Student: A lone tryptophan sits in this binding site on spermidine/spermine N(1)-acetyltransferase from Limosilactobacillus, our target.

The target's sequence is: MKITPELVTTDPASMRVLQQLARETFKATFDANTPPDEMAAFLKEYYTTESMEAELTDPNTATYFFKNEEGEVVGFLKLSWKDAQTEPDYPDAMELQRIYLRVKYQGHHLGRQIMDFAMQEAKKSGVPRVWLGVWEHNYPAQKIYGRYGFKRVSQHTFMVGDDPQTDFILMKDMTEED

The starting minibinder, 67 residues long, is: MSEKLRELIRELLREIVEVAKKGGGAQWKIRAILEDYVKKGEKIEDPEERELFFNLLKALYAFFFRN

Folding the sequences together gives this model.
């Protein structure tokens, strides 16, 4: 399956797709015991036209849909720079902040096409480094990132009671010859 | 679910919504918010309500940060 990147702009159709993907991710992430009225209000208030426009027009972010040959959005990529990153320690880097594939499209093929595009964007931006966070148990994704020259340099552990939620920080040096 | 737990959840979600008003530039603050609310969740006496709240925090973390 071949996929094509498309920069997300503030047109209403694109914002509706972002809202739909957020609701889909919510259903995949939150269980039935989550209080539904509070979470529905949250999604409505977090994904307003105003907040999505603020993100999409931020010069330190870029969001791309990936569409298959039928024009269906199969996933998205969010890139961030400078103070738009989720980690303050790498101010001159580019973050692959969000790499999302819809459940029915998950596979190594599509991840490679997204990563090829992400590396092209890193080269265009001239950043010395690219970094991302990956769940410690996402072994398929870690294998793909390793092929692209990303190396583990740190980690975050989010402790919830005695249950560690650990993500690795992987970094690629863009100043080295491939 | 007790009203005390519902109000704690509403407070958490309101703090996260305030980050959204700042676009992408403040998303790392969501991590700090979740960490703060773990400490508040540890004070929940009812173990079933505490587990529900901890599961919500883990789900929010995965929703925002997990690739």
């Amino acid at each position: 399956m071949k996929i094509t990147p498309e920069l997300v702009t503030t047109d209403p159709a694109s914002m509706r797709v972002l809202q739909q993907l957020a609701r889909e991710t919510f259903k995949a992430t939150f269980d039935a015991n989550t209080p539904p009225d509070e979470m529905a209000a949250f999604l409505k208030e977090y994904y307003t036209t105003e907040s999505m426009e603020a993100e999409l027009t931020d010069p330190n972010t870029a969001t791309y849909f990936f569409k298959n040959e039928e024009g269906e959005v199969v996933g998205f990529l969010k890139l961030s720079w400078k103070d738009a990153q989720t980690e303050p320690d790498y101010p001159d880097a580019m973050e692959l902040q969000r790499i999302y594939l819809r459940v029915k499209y998950q596979g190594h093929h599509l991840g490679r096409q997204i990563m090829d595009f992400a590396m092209q964007e890193a080269k265009k931006s001239g950043v010395p480094r690219v970094w991302l966070g990956v769940w410690e148990h996402n072994y398929p994704a870690q294998k793909i990132y390793g092929r692209y020259g990303f190396k583990r340099v740190s980690q975050h552990t989010f402790m919830v009671g005695d249950d560690p939620q650990t993500d690795f920080i992987l970094m690629k040096d863009m100043t080295e010859e491939d | 679910m007790s009203e005390k737990l519902r109000e704690l959840i509403r407070e958490l979600l309101r703090e996260i919504v305030e980050v959204a008003k700042k676009g992408g530039g403040a998303q790392w603050k969501i991590r700090a918010i979740l960490e703060d609310y773990v400490k508040k969740g540890e004070k929940i006496e009812d173990p079933e309500e505490r587990e529900l709240f901890f599961n919500l925090l883990k789900a929010l973390y995965a929703f925002f940060f997990r690739n």

What meets that tryptophan?

Tutor: Target W135 lies against R66, in the tail that follows the binder's three helices. All the structures and binding outcomes here are computed predictions, not measurements.

Student: The first step makes V17I in binder helix 1 and A59L in helix 3. V17 touches target F42, E45 and Y46, and A59 touches target T29 and F30. What's your verdict: a help, a hindrance, or neither?

Tutor: Neither, really, by prediction, so the starting design remains the parent, the best so far. I17 loses target Y46, and L59 keeps only target F30. The added bulk seems to find nothing new to hold.

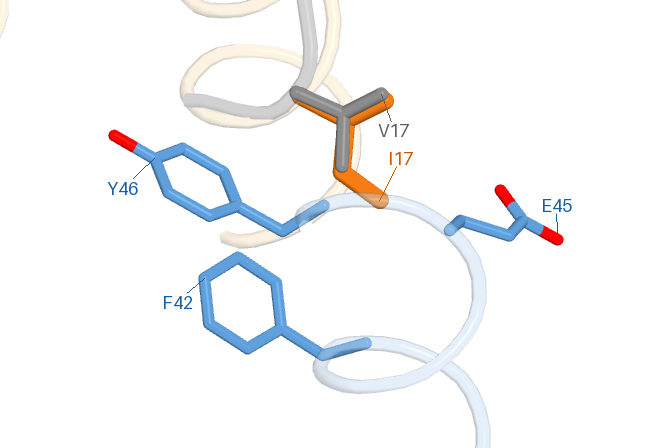
V17I is shown with target F42, E45 and Y46, the old side chain in gray, the new in orange and the target's residues in blue. Only one of the repeated predictions is pictured each time, with dashes for its possible hydrogen bonds; the description keeps to bonds found in a majority of the models.

Student: In helix 3, F54 rests on target V160 and G161, and A59 on target T29 and F30. Does F54H with A59Q disrupt association?

Tutor: No, predicted association is essentially unaffected. H54 keeps only target V160, while Q59 touches target F30 and hydrogen-bonds to D31 and T34. Those bonds may merely replace bonds to water.

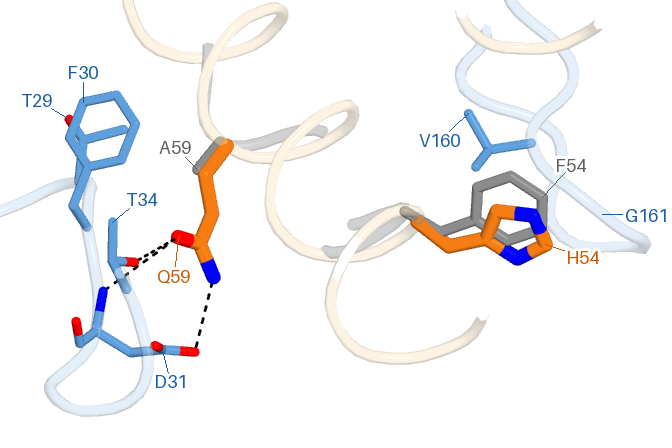
A59Q and F54H appear with target T29, F30, D31, T34, V160 and G161.

Student: Helix 1's L13 lies against target E38, M39 and F42. Is the L13F variant, again with A59L, a weaker or stronger partner?

Tutor: Apparently neither, in the model. F13 loses target M39, and L59 again reaches only target F30. Other contacts come and go, perhaps cancelling out.

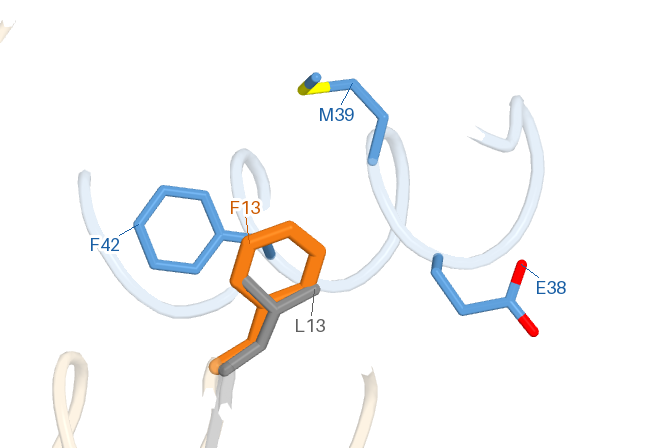
L13F is shown beside target E38, M39 and F42.

Student: Helix 3's K58 touches target V160 and Q165 and forms a salt bridge with D163. Binder R66, besides meeting the tryptophan, hydrogen-bonds to target R98 and Q165 and pairs with D167. Does K58T with R66L weaken or strengthen binding?

Tutor: It weakens predicted binding. T58 touches only target Q165, and L66 merely rests on target W135 and D167. Losing the positive partners of those aspartates probably hurts, though neither mutation is tested alone.

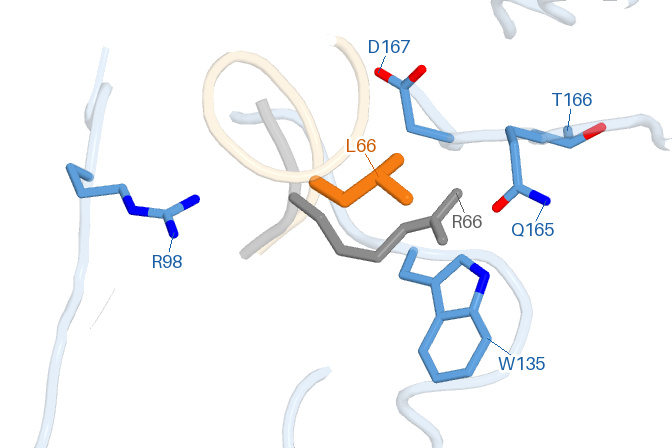
R66L is shown among target R98, W135, Q165, T166 and D167.

Student: What about A59F alone, replacing the alanine beside target T29 and F30: help, hindrance, or neither?

Tutor: A predicted help, and this becomes the parent. F59 keeps those neighbors and adds target T25, F26 and M39. The ring likely fills a largely hydrophobic pocket that alanine leaves open.

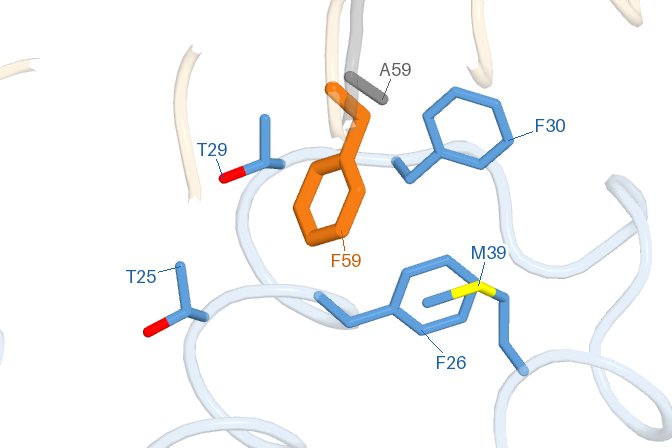
A59F is shown with target T25, F26, T29, F30 and M39.

Student: Now helix 2's Q27 touches target T86 and Q97, and helix 3's L56 touches target M39. Does Q27K with L56A disrupt association?

Tutor: Yes, modelled association is disrupted. K27 gains a salt bridge to target E55 but sits near the target's positive K78, while A56 trades target M39 for P35. Repulsion, lost packing or both could be responsible.

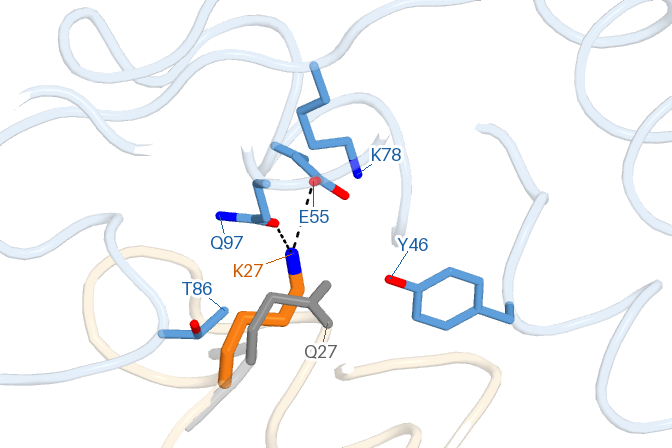
Q27K appears with target Y46, E55, K78, T86 and Q97.

Student: Q27N shortens that same glutamine by target T86 and Q97. Is this variant a weaker or stronger partner?

Tutor: Neither, the prediction suggests. N27 still touches target T86 and hydrogen-bonds to Q97, so the shorter amide seems to do the same job.

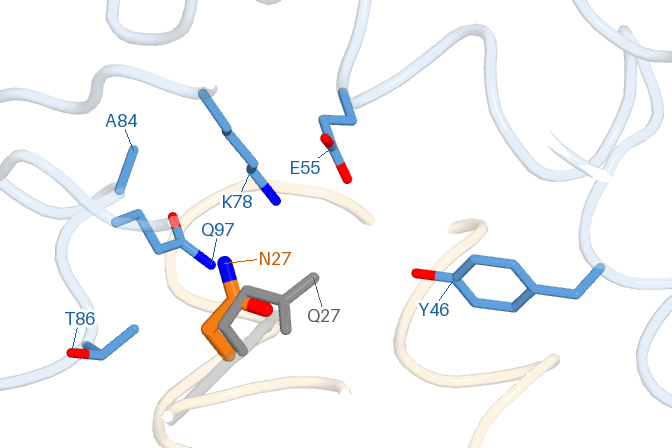
Q27N is shown amid target Y46, E55, K78, A84, T86 and Q97.

Student: Does F54Y, at the ring resting on target V160 and G161, weaken or strengthen binding?

Tutor: Neither; computed binding is steady. Y54 keeps the same neighbors, and its hydroxyl apparently adds little.

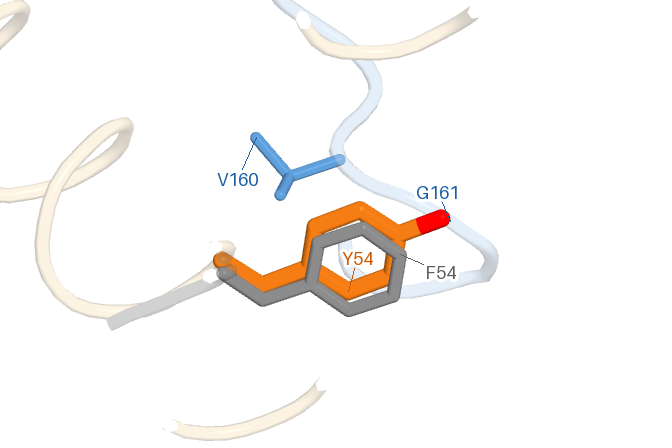
F54Y is shown beside target V160 and G161.

Student: In helix 1, R10 forms a salt bridge with target E38, and L13 touches target E38, M39 and F42. Your verdict on R10H with L13N?

Tutor: A hindrance, as predicted here. H10 has no lasting contact, and N13 retains only target F42. Both the lost charge pair and the reduced hydrophobic cover plausibly matter.

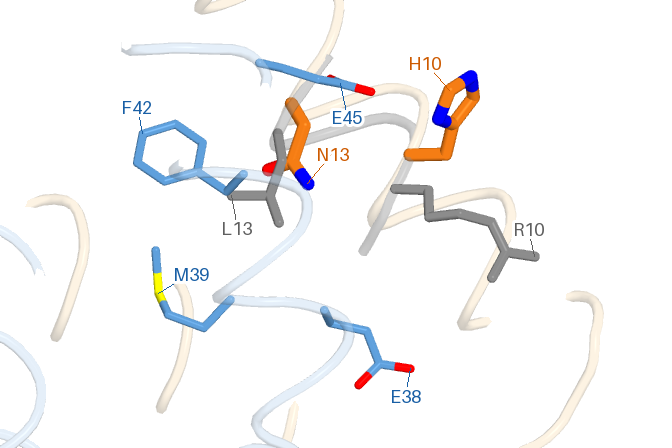
L13N and R10H appear with target E38, M39, F42 and E45.

Student: Does R10H alone, replacing that partner of target E38, disrupt association?

Tutor: Yes, disruption is predicted even with binder L13 intact. H10 only grazes target E38. Histidine is shorter than arginine and mostly uncharged, so it probably cannot sustain the salt bridge.

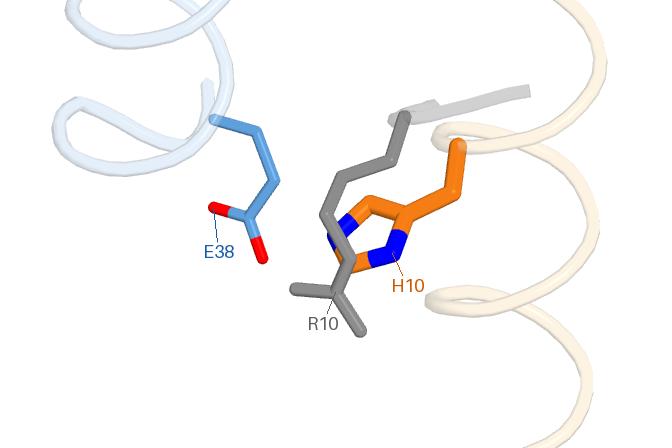
R10H is shown next to target E38.

Student: This step pairs V17I, at the valine on target F42, E45 and Y46, with G25N, at a loop glycine that just brushes target D83. A weaker or stronger partner?

Tutor: Stronger, it appears from the model, and both mutations join the parent. I17 touches target F42 and E45, and N25 still hardly reaches target D83. The contacts don't explain the gain, and V17I brings none in its earlier pairing with A59L.

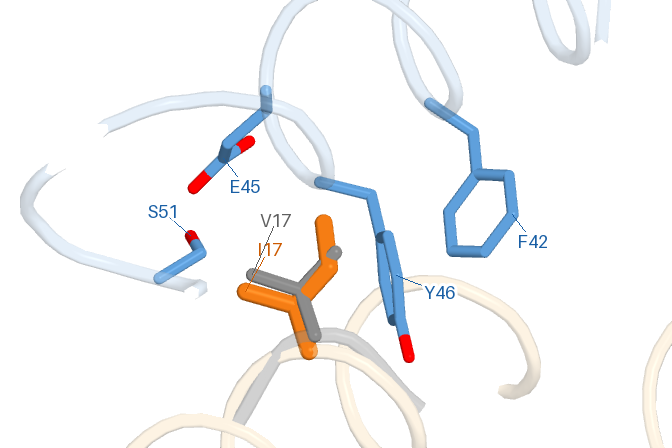
V17I is shown with target F42, E45, Y46 and S51.

Student: Binder L56 touches target M39, and binder F59 sits among target T25, F26, T29, F30 and M39. Does L56W with F59S weaken or strengthen binding?

Tutor: It weakens modelled binding. W56 spreads over target F30, T34 and M39, but S59 keeps only target F30. A small polar residue likely leaves the pocket underfilled, although the tryptophan may share the blame.

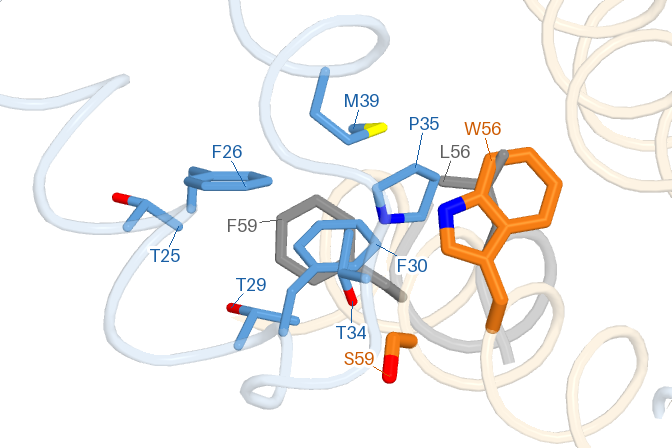
F59S and L56W appear with target T25, F26, T29, F30, T34, P35 and M39.

Student: Helix 3's L52 touches target N33 and P35. Is L52P a help, a hindrance, or neither?

Tutor: Neither, really, in the prediction. P52 keeps target N33, and binder R31 gains a hydrogen bond to target H156. Proline often strains helices, but this position seems tolerant of it.

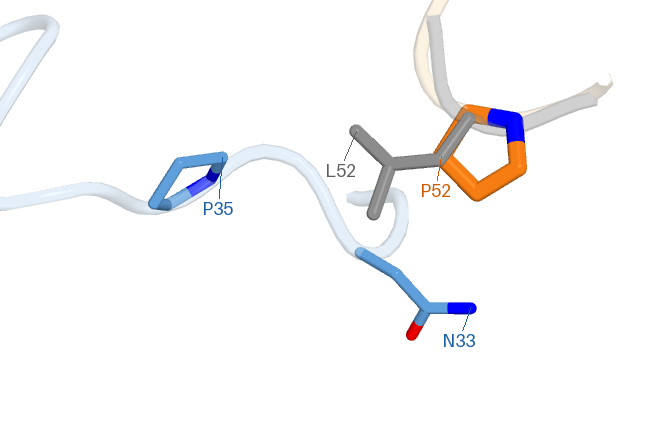
L52P is shown beside target N33 and P35.

Student: In helix 2, Q27 touches target T86 and hydrogen-bonds to Q97, while W28 only skims target Q85 and T86. Does Q27M with W28R disrupt association?

Tutor: No, predicted association is promoted, and the parent takes both. M27 keeps target T86. R28 lies against target T86 and P88 and hydrogen-bonds to the backbone of Q85 and E87. Arginine plausibly suits that loop's carbonyl oxygens, but its share can't be separated from methionine's.

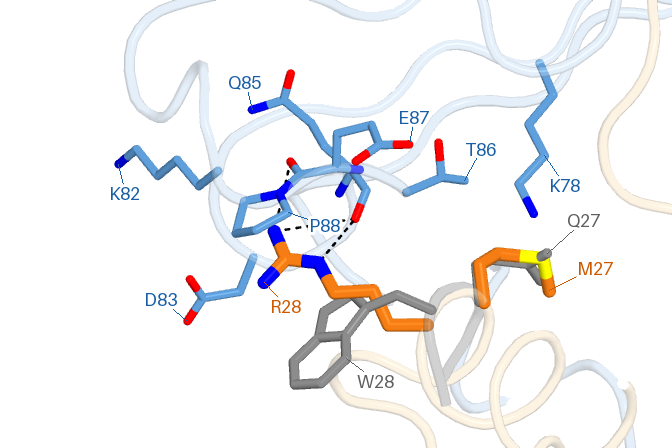
Q27M and W28R appear with target K78, K82, D83, Q85, T86, E87 and P88.

Student: Helix 1's R6 forms a salt bridge with target E38, and the binder's terminal N67 hydrogen-bonds to the backbone of target L96, I99, G133 and W135. Is the variant with R6I and N67Y a weaker or stronger partner?

Tutor: Weaker, by the computation. I6 scarcely reaches target E38, and Y67 exchanges that network for a bond from its own backbone to target R98. Either loss of polar pairing could account for it.

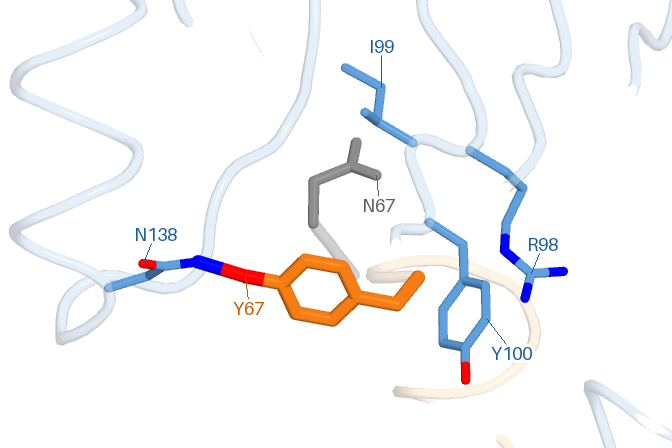
N67Y is shown with target R98, I99, Y100 and N138, with the old binder overlaid on the new pose.

Student: Binder R28 holds the target loop from Q85 to P88, and binder L52 now only brushes target N33 and P35. Does R28W with L52E weaken or strengthen binding?

Tutor: It greatly weakens predicted binding. W28 lies along the loop and bonds to target Q85's backbone, but not E87's, and E52 makes no stable contact. Losing arginine may matter, yet earlier parents also carry W28, so the contacts don't fully explain so large a drop.

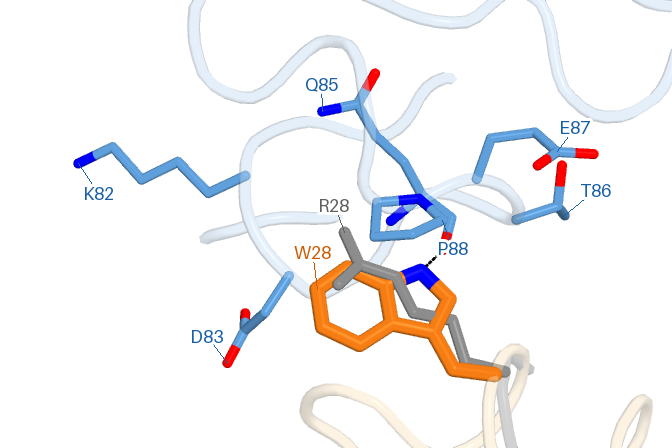
R28W is shown with target K82, D83, Q85, T86, E87 and P88.

Student: Binder F54 rests on target V160 and G161, and binder F59 on target F26, T29, F30 and M39. Your verdict on F54Y with F59L?

Tutor: Neither help nor hindrance is predicted, so the parent stays. Y54 keeps its neighbors, and L59 holds target F26, T29 and F30. Leucine reaches more of the pocket here than in the earlier A59L variants, which may be why it can stand in for the ring.

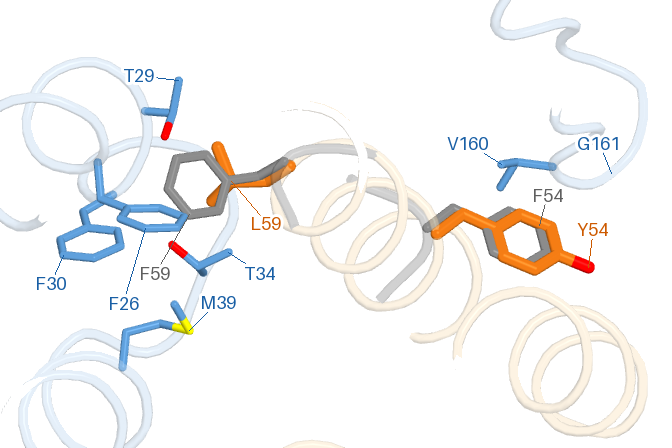
F59L and F54Y appear with target F26, T29, F30, T34, M39, V160 and G161.

Student: Which design comes out best overall?

Tutor: The one carrying V17I, G25N, Q27M, W28R and A59F. It is predicted to bind far better than the start, with a confidently modelled interface.

Its sequence is: MSEKLRELIRELLREIIEVAKKGGNAMRKIRAILEDYVKKGEKIEDPEERELFFNLLKFLYAFFFRN

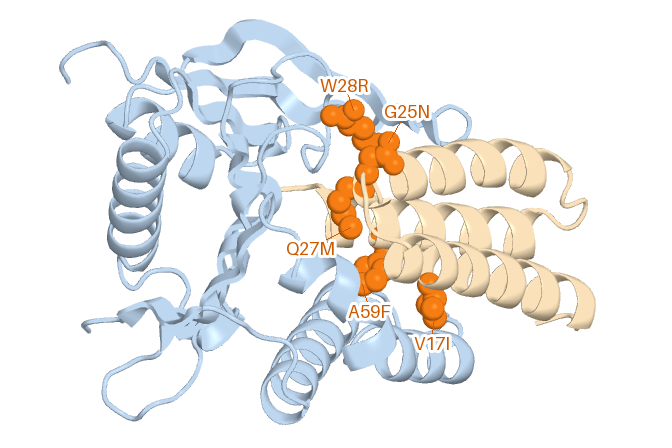
The final complex shows the target in pale blue and the binder in pale orange, with side chains that differ from the start as orange spheres.

Student: So what does this target want from a binder?

Tutor: The predictions favor a large hydrophobic side chain at binder position 59, against target F26, T29, F30 and M39. Phenylalanine is the only gain traced to a single mutation, though leucine serves in a later background. On helix 1, they favor arginine at 10, and possibly 6, facing target E38, with hydrophobic residues at 13, 16 and 17 around target F42. They also favor the binder pairs I17 with N25, and M27 with R28, the latter beside the target's T86 loop.

The favored design keeps binder K58 and R66 opposite target D163 and D167, and a small amide at 67 for the target's backbone. Binder Y61, F63 and F64 supply aromatic packing, though no step tests them. Tyrosine at 54 or asparagine at 27 changes little. The predictions argue against histidine at 10, and against combinations that strip those polar partners, put serine at 59, bring lysine near target K78 or, above all, pair W28 with E52 in the binder.